Mutational analysis of a minibinder against the ESCRT-II subunit Vps25

The target, Vps25 from Agaricomycetes, had the sequence: MARLTPTGYLLPSIHSVPPFFTEQPNPTTQATLTEQWTRLILSYARHRRLFFIRIEDAETTGGDWDEVLRNEQINRRVMPAHLSSLLATLVAKNLAVYEPPKQTRSVLLFWRSPEEWGETLHEWATSTGQLNTILTFYEIEDPPVPSPLSGIPTALLRKAIASLSKTGRAQIIGAADGEGVRLFAGTGK

The starting 63-residue minibinder had the sequence: MSEAEIKAEFAKKMREFIRLAKEGKEKEAEALAKELFGPFFPDWTLQDYVTAAEHILEELENQ

Modelled complex:
């Protein structure tokens, strides 16, 4: 039975069945349940605007992921090893990246891709008259008037800017003392 | 065996599991469940696994 969480997310009915919460020895069963988990994780992250999921979230009662990674009604939770394999799957599918690099305990989720974030950034700068100006990363991440970019992590903002740079629409300004970006109008389409 | 043949054989076993459970053939259903699922908690029920099998079949049919 589908259930509505306190944060207003509608959990799929498979979240109510115990096998969903365990790693499966049958590889086809495991692959099928993993696909449903990766969709659930990304969908929930989009709902709550969560950018990170970490192995320790499987054990954090009351944390941002608790209503997804645990079902108290059936006394089940995703164990850390199971969550680790789910994160590896998301990374292998390019739906997340290990962030920071050179570890496997935390991922930055792409419920909107870096390319889509780049377009969102460019559209915002265009509509607010900020092309050809220098914007600090802080001004984009925490603007005085909330925007679609509000709360974006710096690591994801860098990837969004890198996407725009590939088409000549962005240039990083500054390095060690504080970073900014200059956004340019695109050429004709 | 192709990926499609593997998925078809798996779906056949999942449908057989559901049929056996709904016909009340619990020992046969449990034996097949142990091939298709795991690990089993002390408080597991056959119906929980029937429900899981129905979701898995729905997912395979939508791919």

The site comprised a largely nonpolar patch of the target (I14, V17, P18, P19), a loop carrying T22, Q24 and N26, a helical face running from T28 to R39, and R76 in a separate loop. All structures and binding effects reported here were predicted, and none should be taken as an experimental finding. Each mutant was made from, and compared with, the best design up to that point, termed the reference.

With G38L/E59L, predicted binding weakened sharply. Binder G38, in a loop, had formed a backbone hydrogen bond to target Q24, while E59 in helix 3 had rested against target T32 and paired with R39. The mutant could not be placed reliably. Leucine may have strained the loop or suited the charged surface poorly, but the effects were not separable.

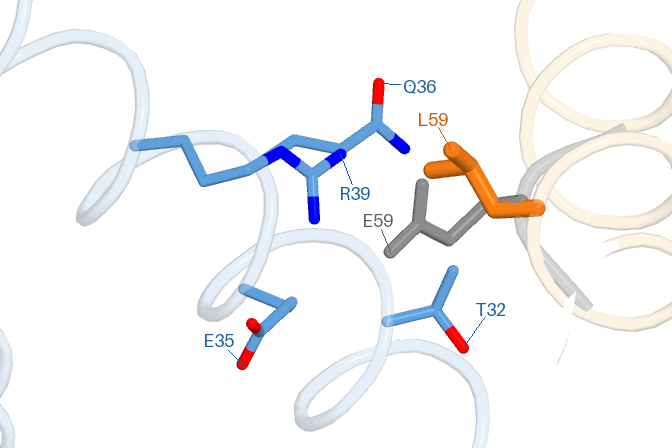
E59L overlaid on the reference pose near target T32, E35, Q36 and R39, with the old side chain gray, the new one orange and target residues blue. Throughout, dashed lines are the polar contacts of just the one model drawn; the text follows the consensus of the predictions, so the two can differ.

In the D43Y mutant, the binder's modelled hold on the target was weaker. The aspartate, a binder loop residue, had formed a salt bridge with target R76. Tyrosine removed that charge and added bulk, either of which might explain why no dependable binding mode emerged.

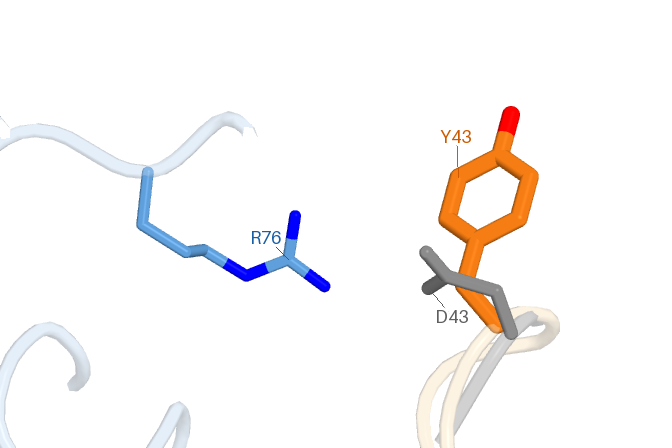
D43Y beside target R76.

The interface after D43Y/Y49K was predicted to be far less stable, and its geometry was uncertain. Besides removing the salt bridge, this mutant replaced the binder ring in helix 3 that had lain against target P19. The decline exceeded that of D43Y alone, suggesting that a flexible, charged lysine was a poor substitute beside proline.

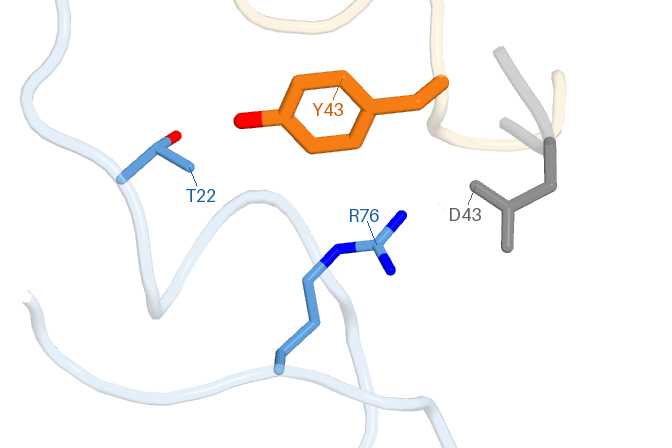
D43Y near target T22 and R76, overlaid on the reference pose.

Once F37Y/A52S was introduced, binding was expected to fall well below the reference. Binder F37 in helix 2 had contacted target T29, and A52 in helix 3 had contacted target P19. Each mutation added a hydroxyl, which can be costly to bury without a partner, although the lack of a trustworthy pose left this explanation tentative.

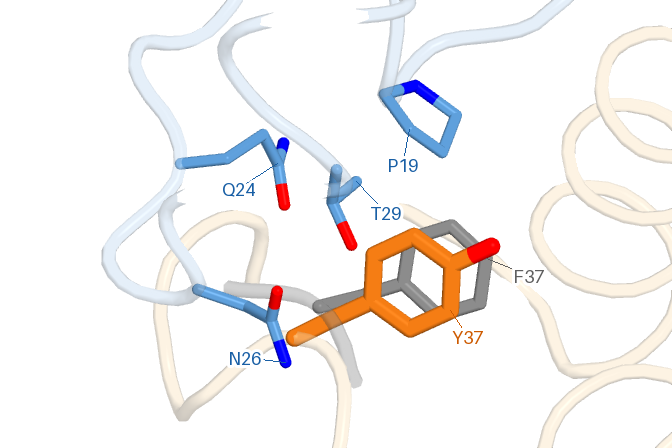
F37Y among target P19, Q24, N26 and T29, overlaid on the reference pose.

For D48M, the interface was computed to bind worse. The aspartate in binder helix 3 had lain against target P18, and methionine kept this contact while also reaching V17. The added nonpolar contact brought no benefit, and the contacts did not explain the decline.

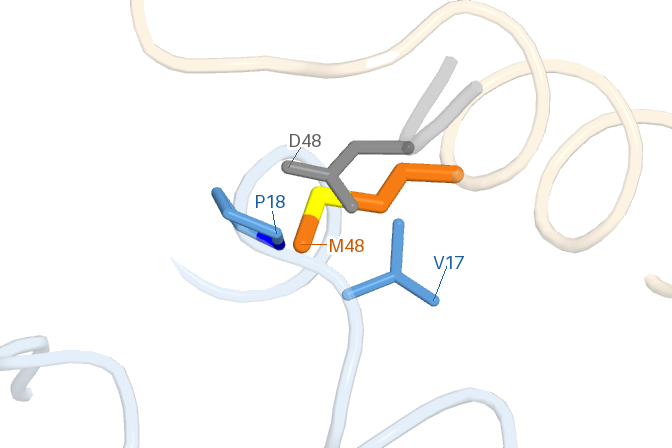
D48M beside target V17 and P18.

With F10L/F41A, predicted binding weakened. Binder F10 in helix 1 had covered target N26, T28 and T29, whereas leucine no longer reached N26. Binder loop residue F41 had contacted target T22 and R76, but alanine only grazed R76. The backbone hydrogen bond from binder L36 to target T29 also disappeared, so the smaller side chains appeared to give up contact without compensation.

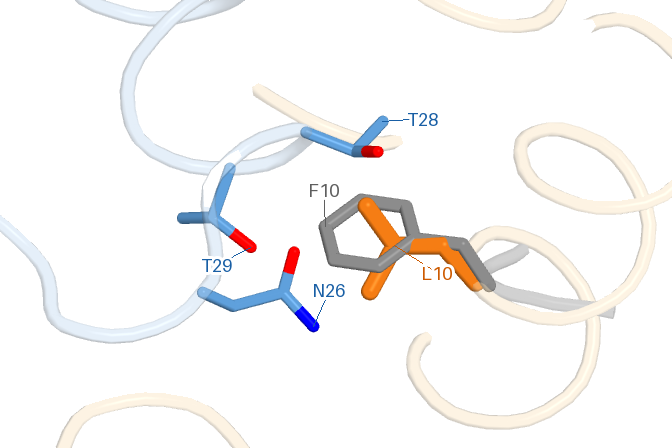
F10L beside target N26, T28 and T29.

In the F41I/A52W mutant, the computed hold on the target was weaker. Isoleucine replaced the binder ring next to target T22 and R76, and tryptophan replaced a methyl group facing target P19. The complex was not modelled with confidence, so loss of the first ring could not be distinguished from possible crowding by the second.

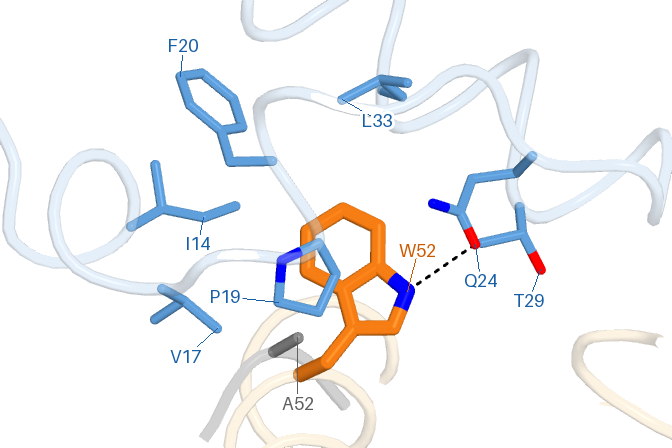
A52W among target I14, V17, P19, F20, Q24, T29 and L33.

The interface after L36K/E59I was modelled as less stable. Binder K36, in helix 2, lacked the leucine's backbone hydrogen bond to target T29 and only brushed N26 and T29. Binder I59 contacted target I14, T32 and Q36 but could not pair with R39. Although binder H55 gained contact with target V17, binder F37, D48 and Y49 lost theirs with target T29, P18 and P19, respectively, suggesting a less favorable seating.

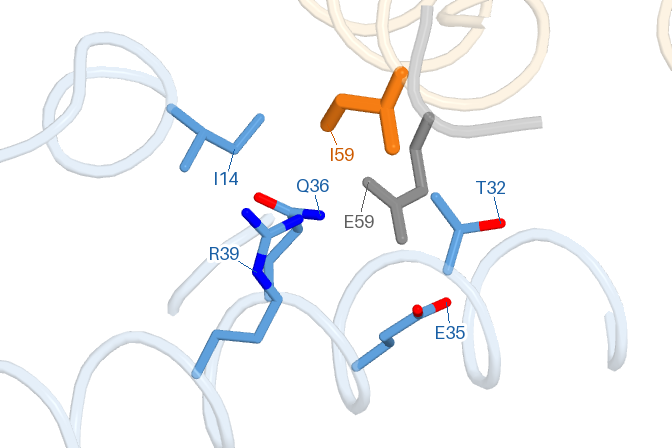
E59I among target I14, T32, E35, Q36 and R39.

Once F10Y/F41A was introduced, binding was expected to drop steeply, and no reliable pose was obtained. This mutant shared F41A with F10L/F41A but fared worse. In that background, tyrosine at binder position 10 thus seemed less suitable than leucine, perhaps because it was too long for the space beside target N26, T28 and T29.

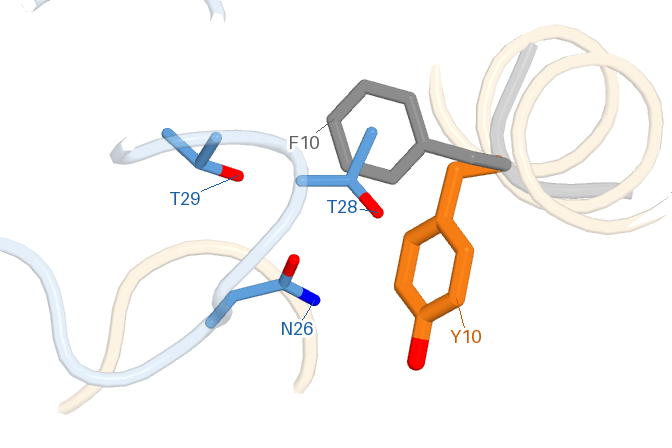
F10Y near target N26, T28 and T29, overlaid on the reference pose.

For T51R/H55Y, the interface was predicted to bind better. Both positions lay in binder helix 3. R51 contacted target V17, as threonine had, presumably through its aliphatic stem. H55 had hydrogen-bonded to target S13 and contacted S13 and I14, whereas Y55 kept I14 and reached Q36 with both a close contact and a hydrogen bond. Binder E59 lost contact with target T32. Tyrosine plausibly suited a spot bordered by nonpolar and polar groups, although neither mutation was tested alone. This mutant became the reference.

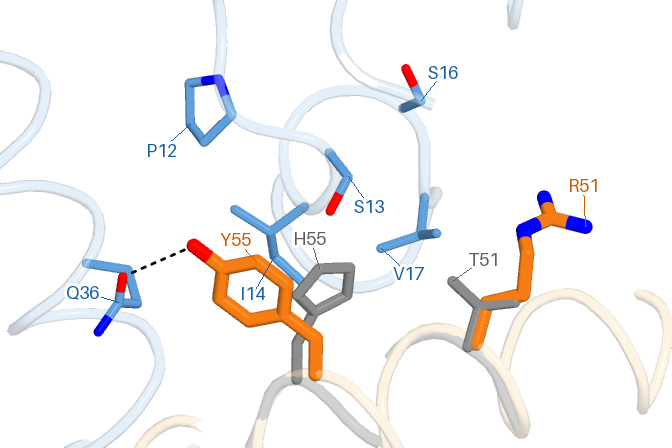
H55Y and T51R near target S13, I14, V17 and Q36.

With F10N/A52F, predicted binding improved, and the binder shifted on the target. Binder N10 hydrogen-bonded to target N26 and T29, where phenylalanine had simply rested against T28 and T29. Binder F52 extended the alanine's contact with target P19 to F20, Q24 and T29. Binder M14 and I56 now met target T29, and E59 regained T32, while binder E35, L36 and F37 in helix 2 lost their interactions with target N26 and T29. The amide appeared to match the polar surface and the ring to fill available space, but their contributions were not isolated. Both were carried into the new reference.

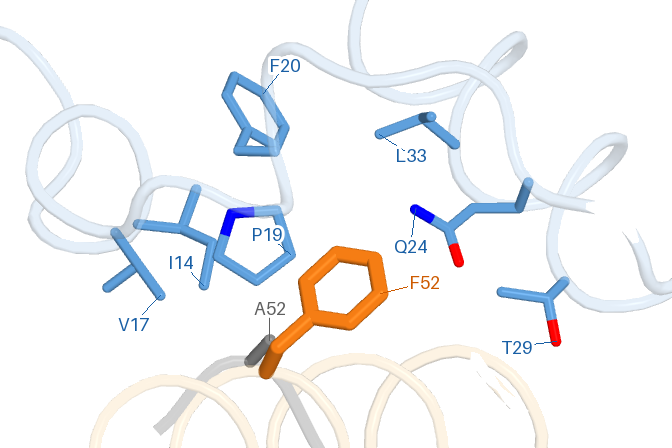
A52F among target I14, V17, P19, F20, Q24, T29 and L33.

In the E59D mutant, the binder's predicted hold was weaker. In the reference, binder E59 lay against target T32 and Q36 and hydrogen-bonded to Q36. Aspartate retained only the hydrogen bond. Elsewhere, binder N10 loosened against target N26, and binder F52 exchanged target F20 for I14. Since the charge was conserved, the length of glutamate appeared to matter.

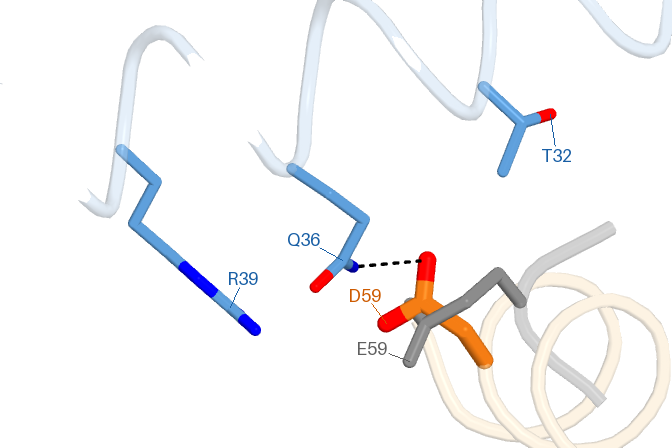
E59D near target T32, Q36 and R39.

The interface after L60V was computed to be less stable. The leucine, late in binder helix 3, had contacted target T28, while valine only skimmed T32. Its shorter reach probably accounted for this, and its lower helix propensity may have contributed.

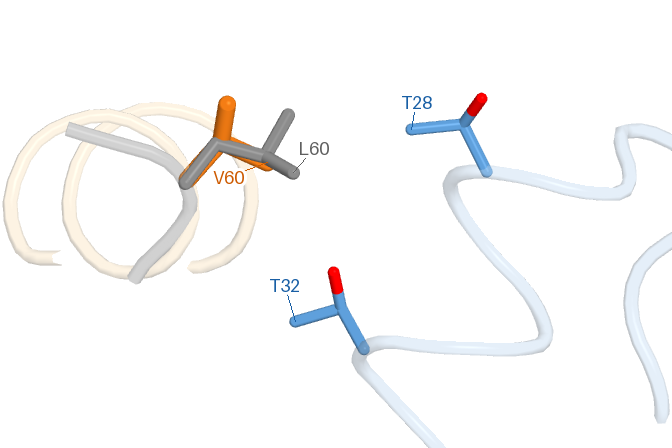
L60V beside target T28 and T32.

Once D43E/D48N was introduced, binding was expected to decrease relative to the reference. Binder E43 preserved the salt bridge with target R76, and binder N48 still lay against target P18. The contacts therefore offered no explanation, though the result agreed with D48M in favoring aspartate at position 48.

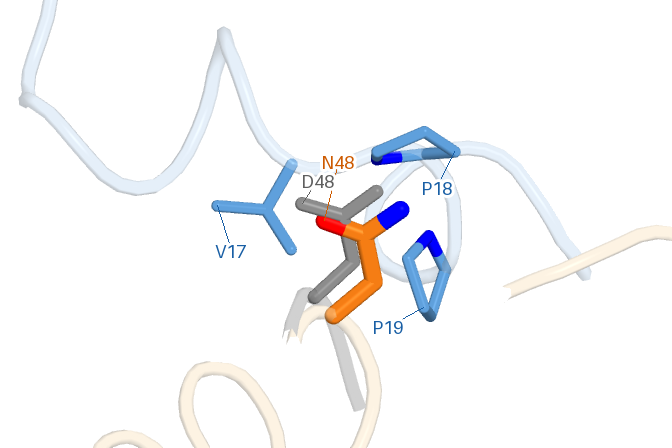
D48N near target V17, P18 and P19.

For M14R/R51K, the interface was predicted to bind much worse. Binder R14, in helix 1, hydrogen-bonded to target T29 in place of the methionine's nonpolar contact, and binder K51 scarcely reached target V17. Binder N10 lost its hydrogen bond to T29 and its close fit against target N26, while binder F52 traded target F20 for I14 and V17. The new hydrogen bond may thus have come at the expense of an existing one.

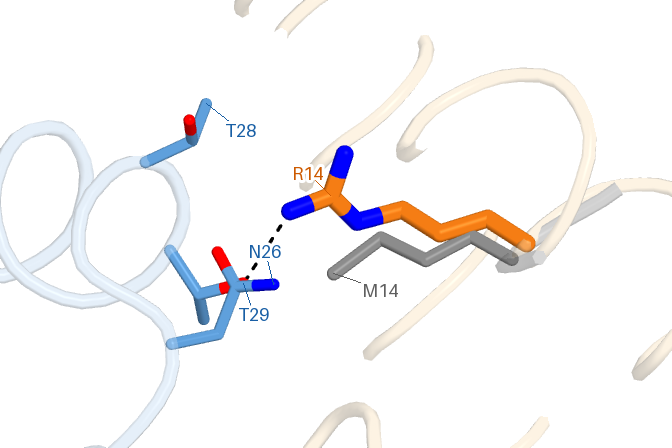
M14R near target N26, T28 and T29.

With K7R/F52Y, modelled binding weakened greatly, and the mutant had no well-defined placement. Binder K7 in helix 1 had rested against target T28, and F52 had been surrounded by target P19, F20, Q24 and T29. A hydroxyl might have fitted poorly in that enclosed space, but an effect of the arginine could not be excluded.

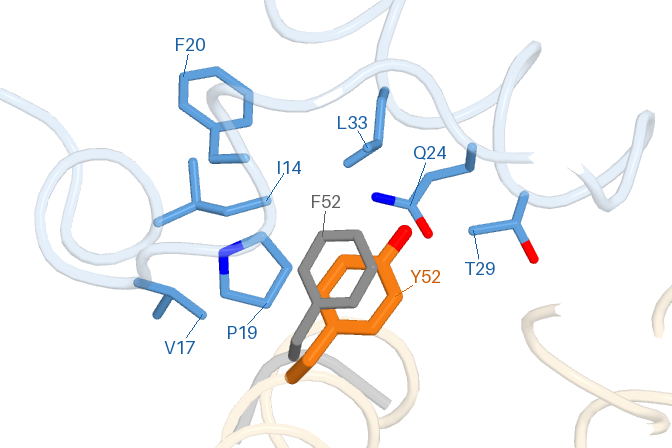
F52Y among target I14, V17, P19, F20, Q24, T29 and L33.

In the F37A/E59Y mutant, the computed hold on the target was weaker. Binder position 37 made only marginal contact with target Q24 and P25, before and after. Binder Y59 spanned target T32, E35, Q36 and R39, hydrogen-bonding to E35 and R39 instead of Q36. Binder N10 gained target T28, and binder I56 lost target T29. The broader contacts did not explain the decline, and removing F37 may have disturbed the binder's own core.

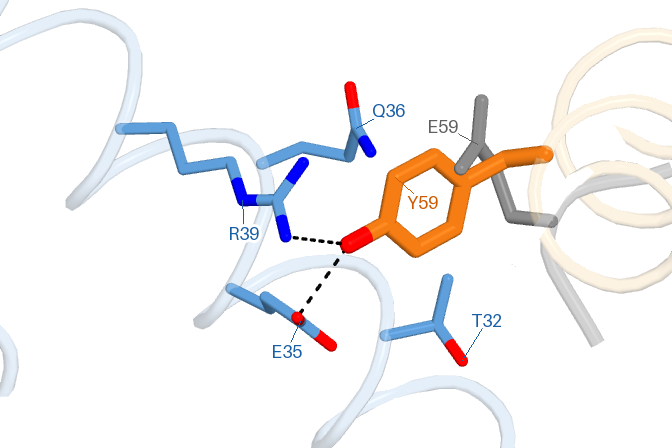
E59Y among target T32, E35, Q36 and R39.

The interface after W44N was predicted to be more stable. The tryptophan, in the binder loop before helix 3, had made no persistent target contact. Asparagine hydrogen-bonded to target R76, while the salt bridge from binder D43 to R76 was lost. A small neutral acceptor at this position apparently served the arginine well enough to make that salt bridge dispensable. The mutation was retained.

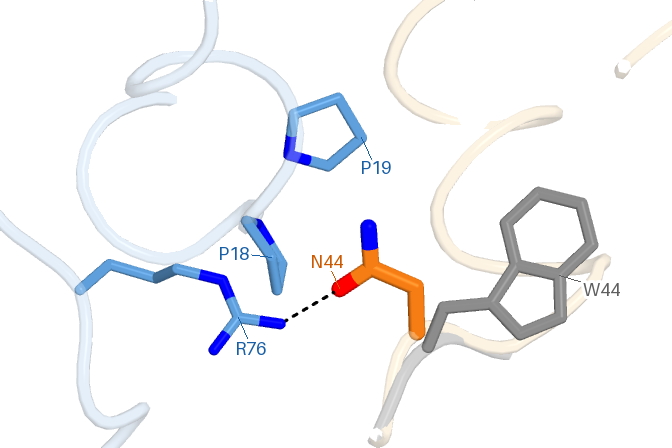
W44N near target P18, P19 and R76.

The best design overall carried F10N/W44N/T51R/A52F/H55Y. It had a confidently modelled interface and was predicted to bind far better than the starting design.

Its sequence was: MSEAEIKAENAKKMREFIRLAKEGKEKEAEALAKELFGPFFPDNTLQDYVRFAEYILEELENQ

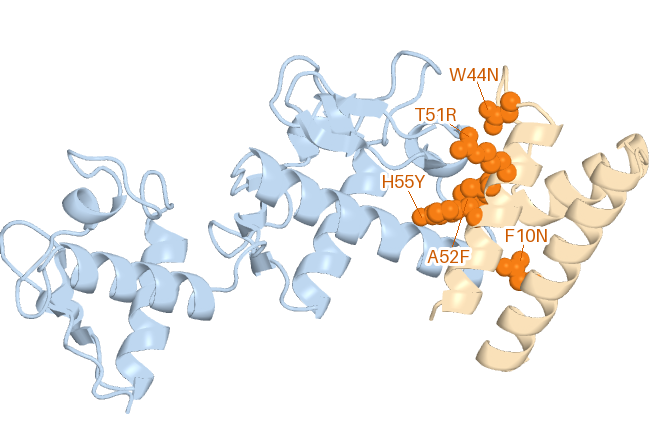
The final complex, with the target pale blue, the binder pale orange and side chains that differ from the start as orange spheres.

Overall, the predictions favored an interface centered on binder helix 3. Phenylalanine at 52 sat among target P19, F20, Q24, T29 and L33, flanked by binder D48 and Y49 over the target prolines, R51 against target V17, and I56 against target T29 and T32. Target Q36 was best served by tyrosine at binder position 55, which also covered target I14, and by glutamate at 59. Elsewhere, the favored designs offered small amides to polar groups: binder N10 to target N26 and T29, and binder N44 to target R76, which also bonded to the backbone of binder P42. Binder M14 and F41 supplied nonpolar contact with target T29 and T22, respectively.

The predictions disfavored shortening binder E59 or L60, methionine at 48, and tyrosine at 43. Mutants with serine, tyrosine or tryptophan at 52, or with a smaller residue at 41, also fared worse, although each carried a second mutation. Additional contacts alone did not ensure better predicted binding, particularly when established ones were displaced.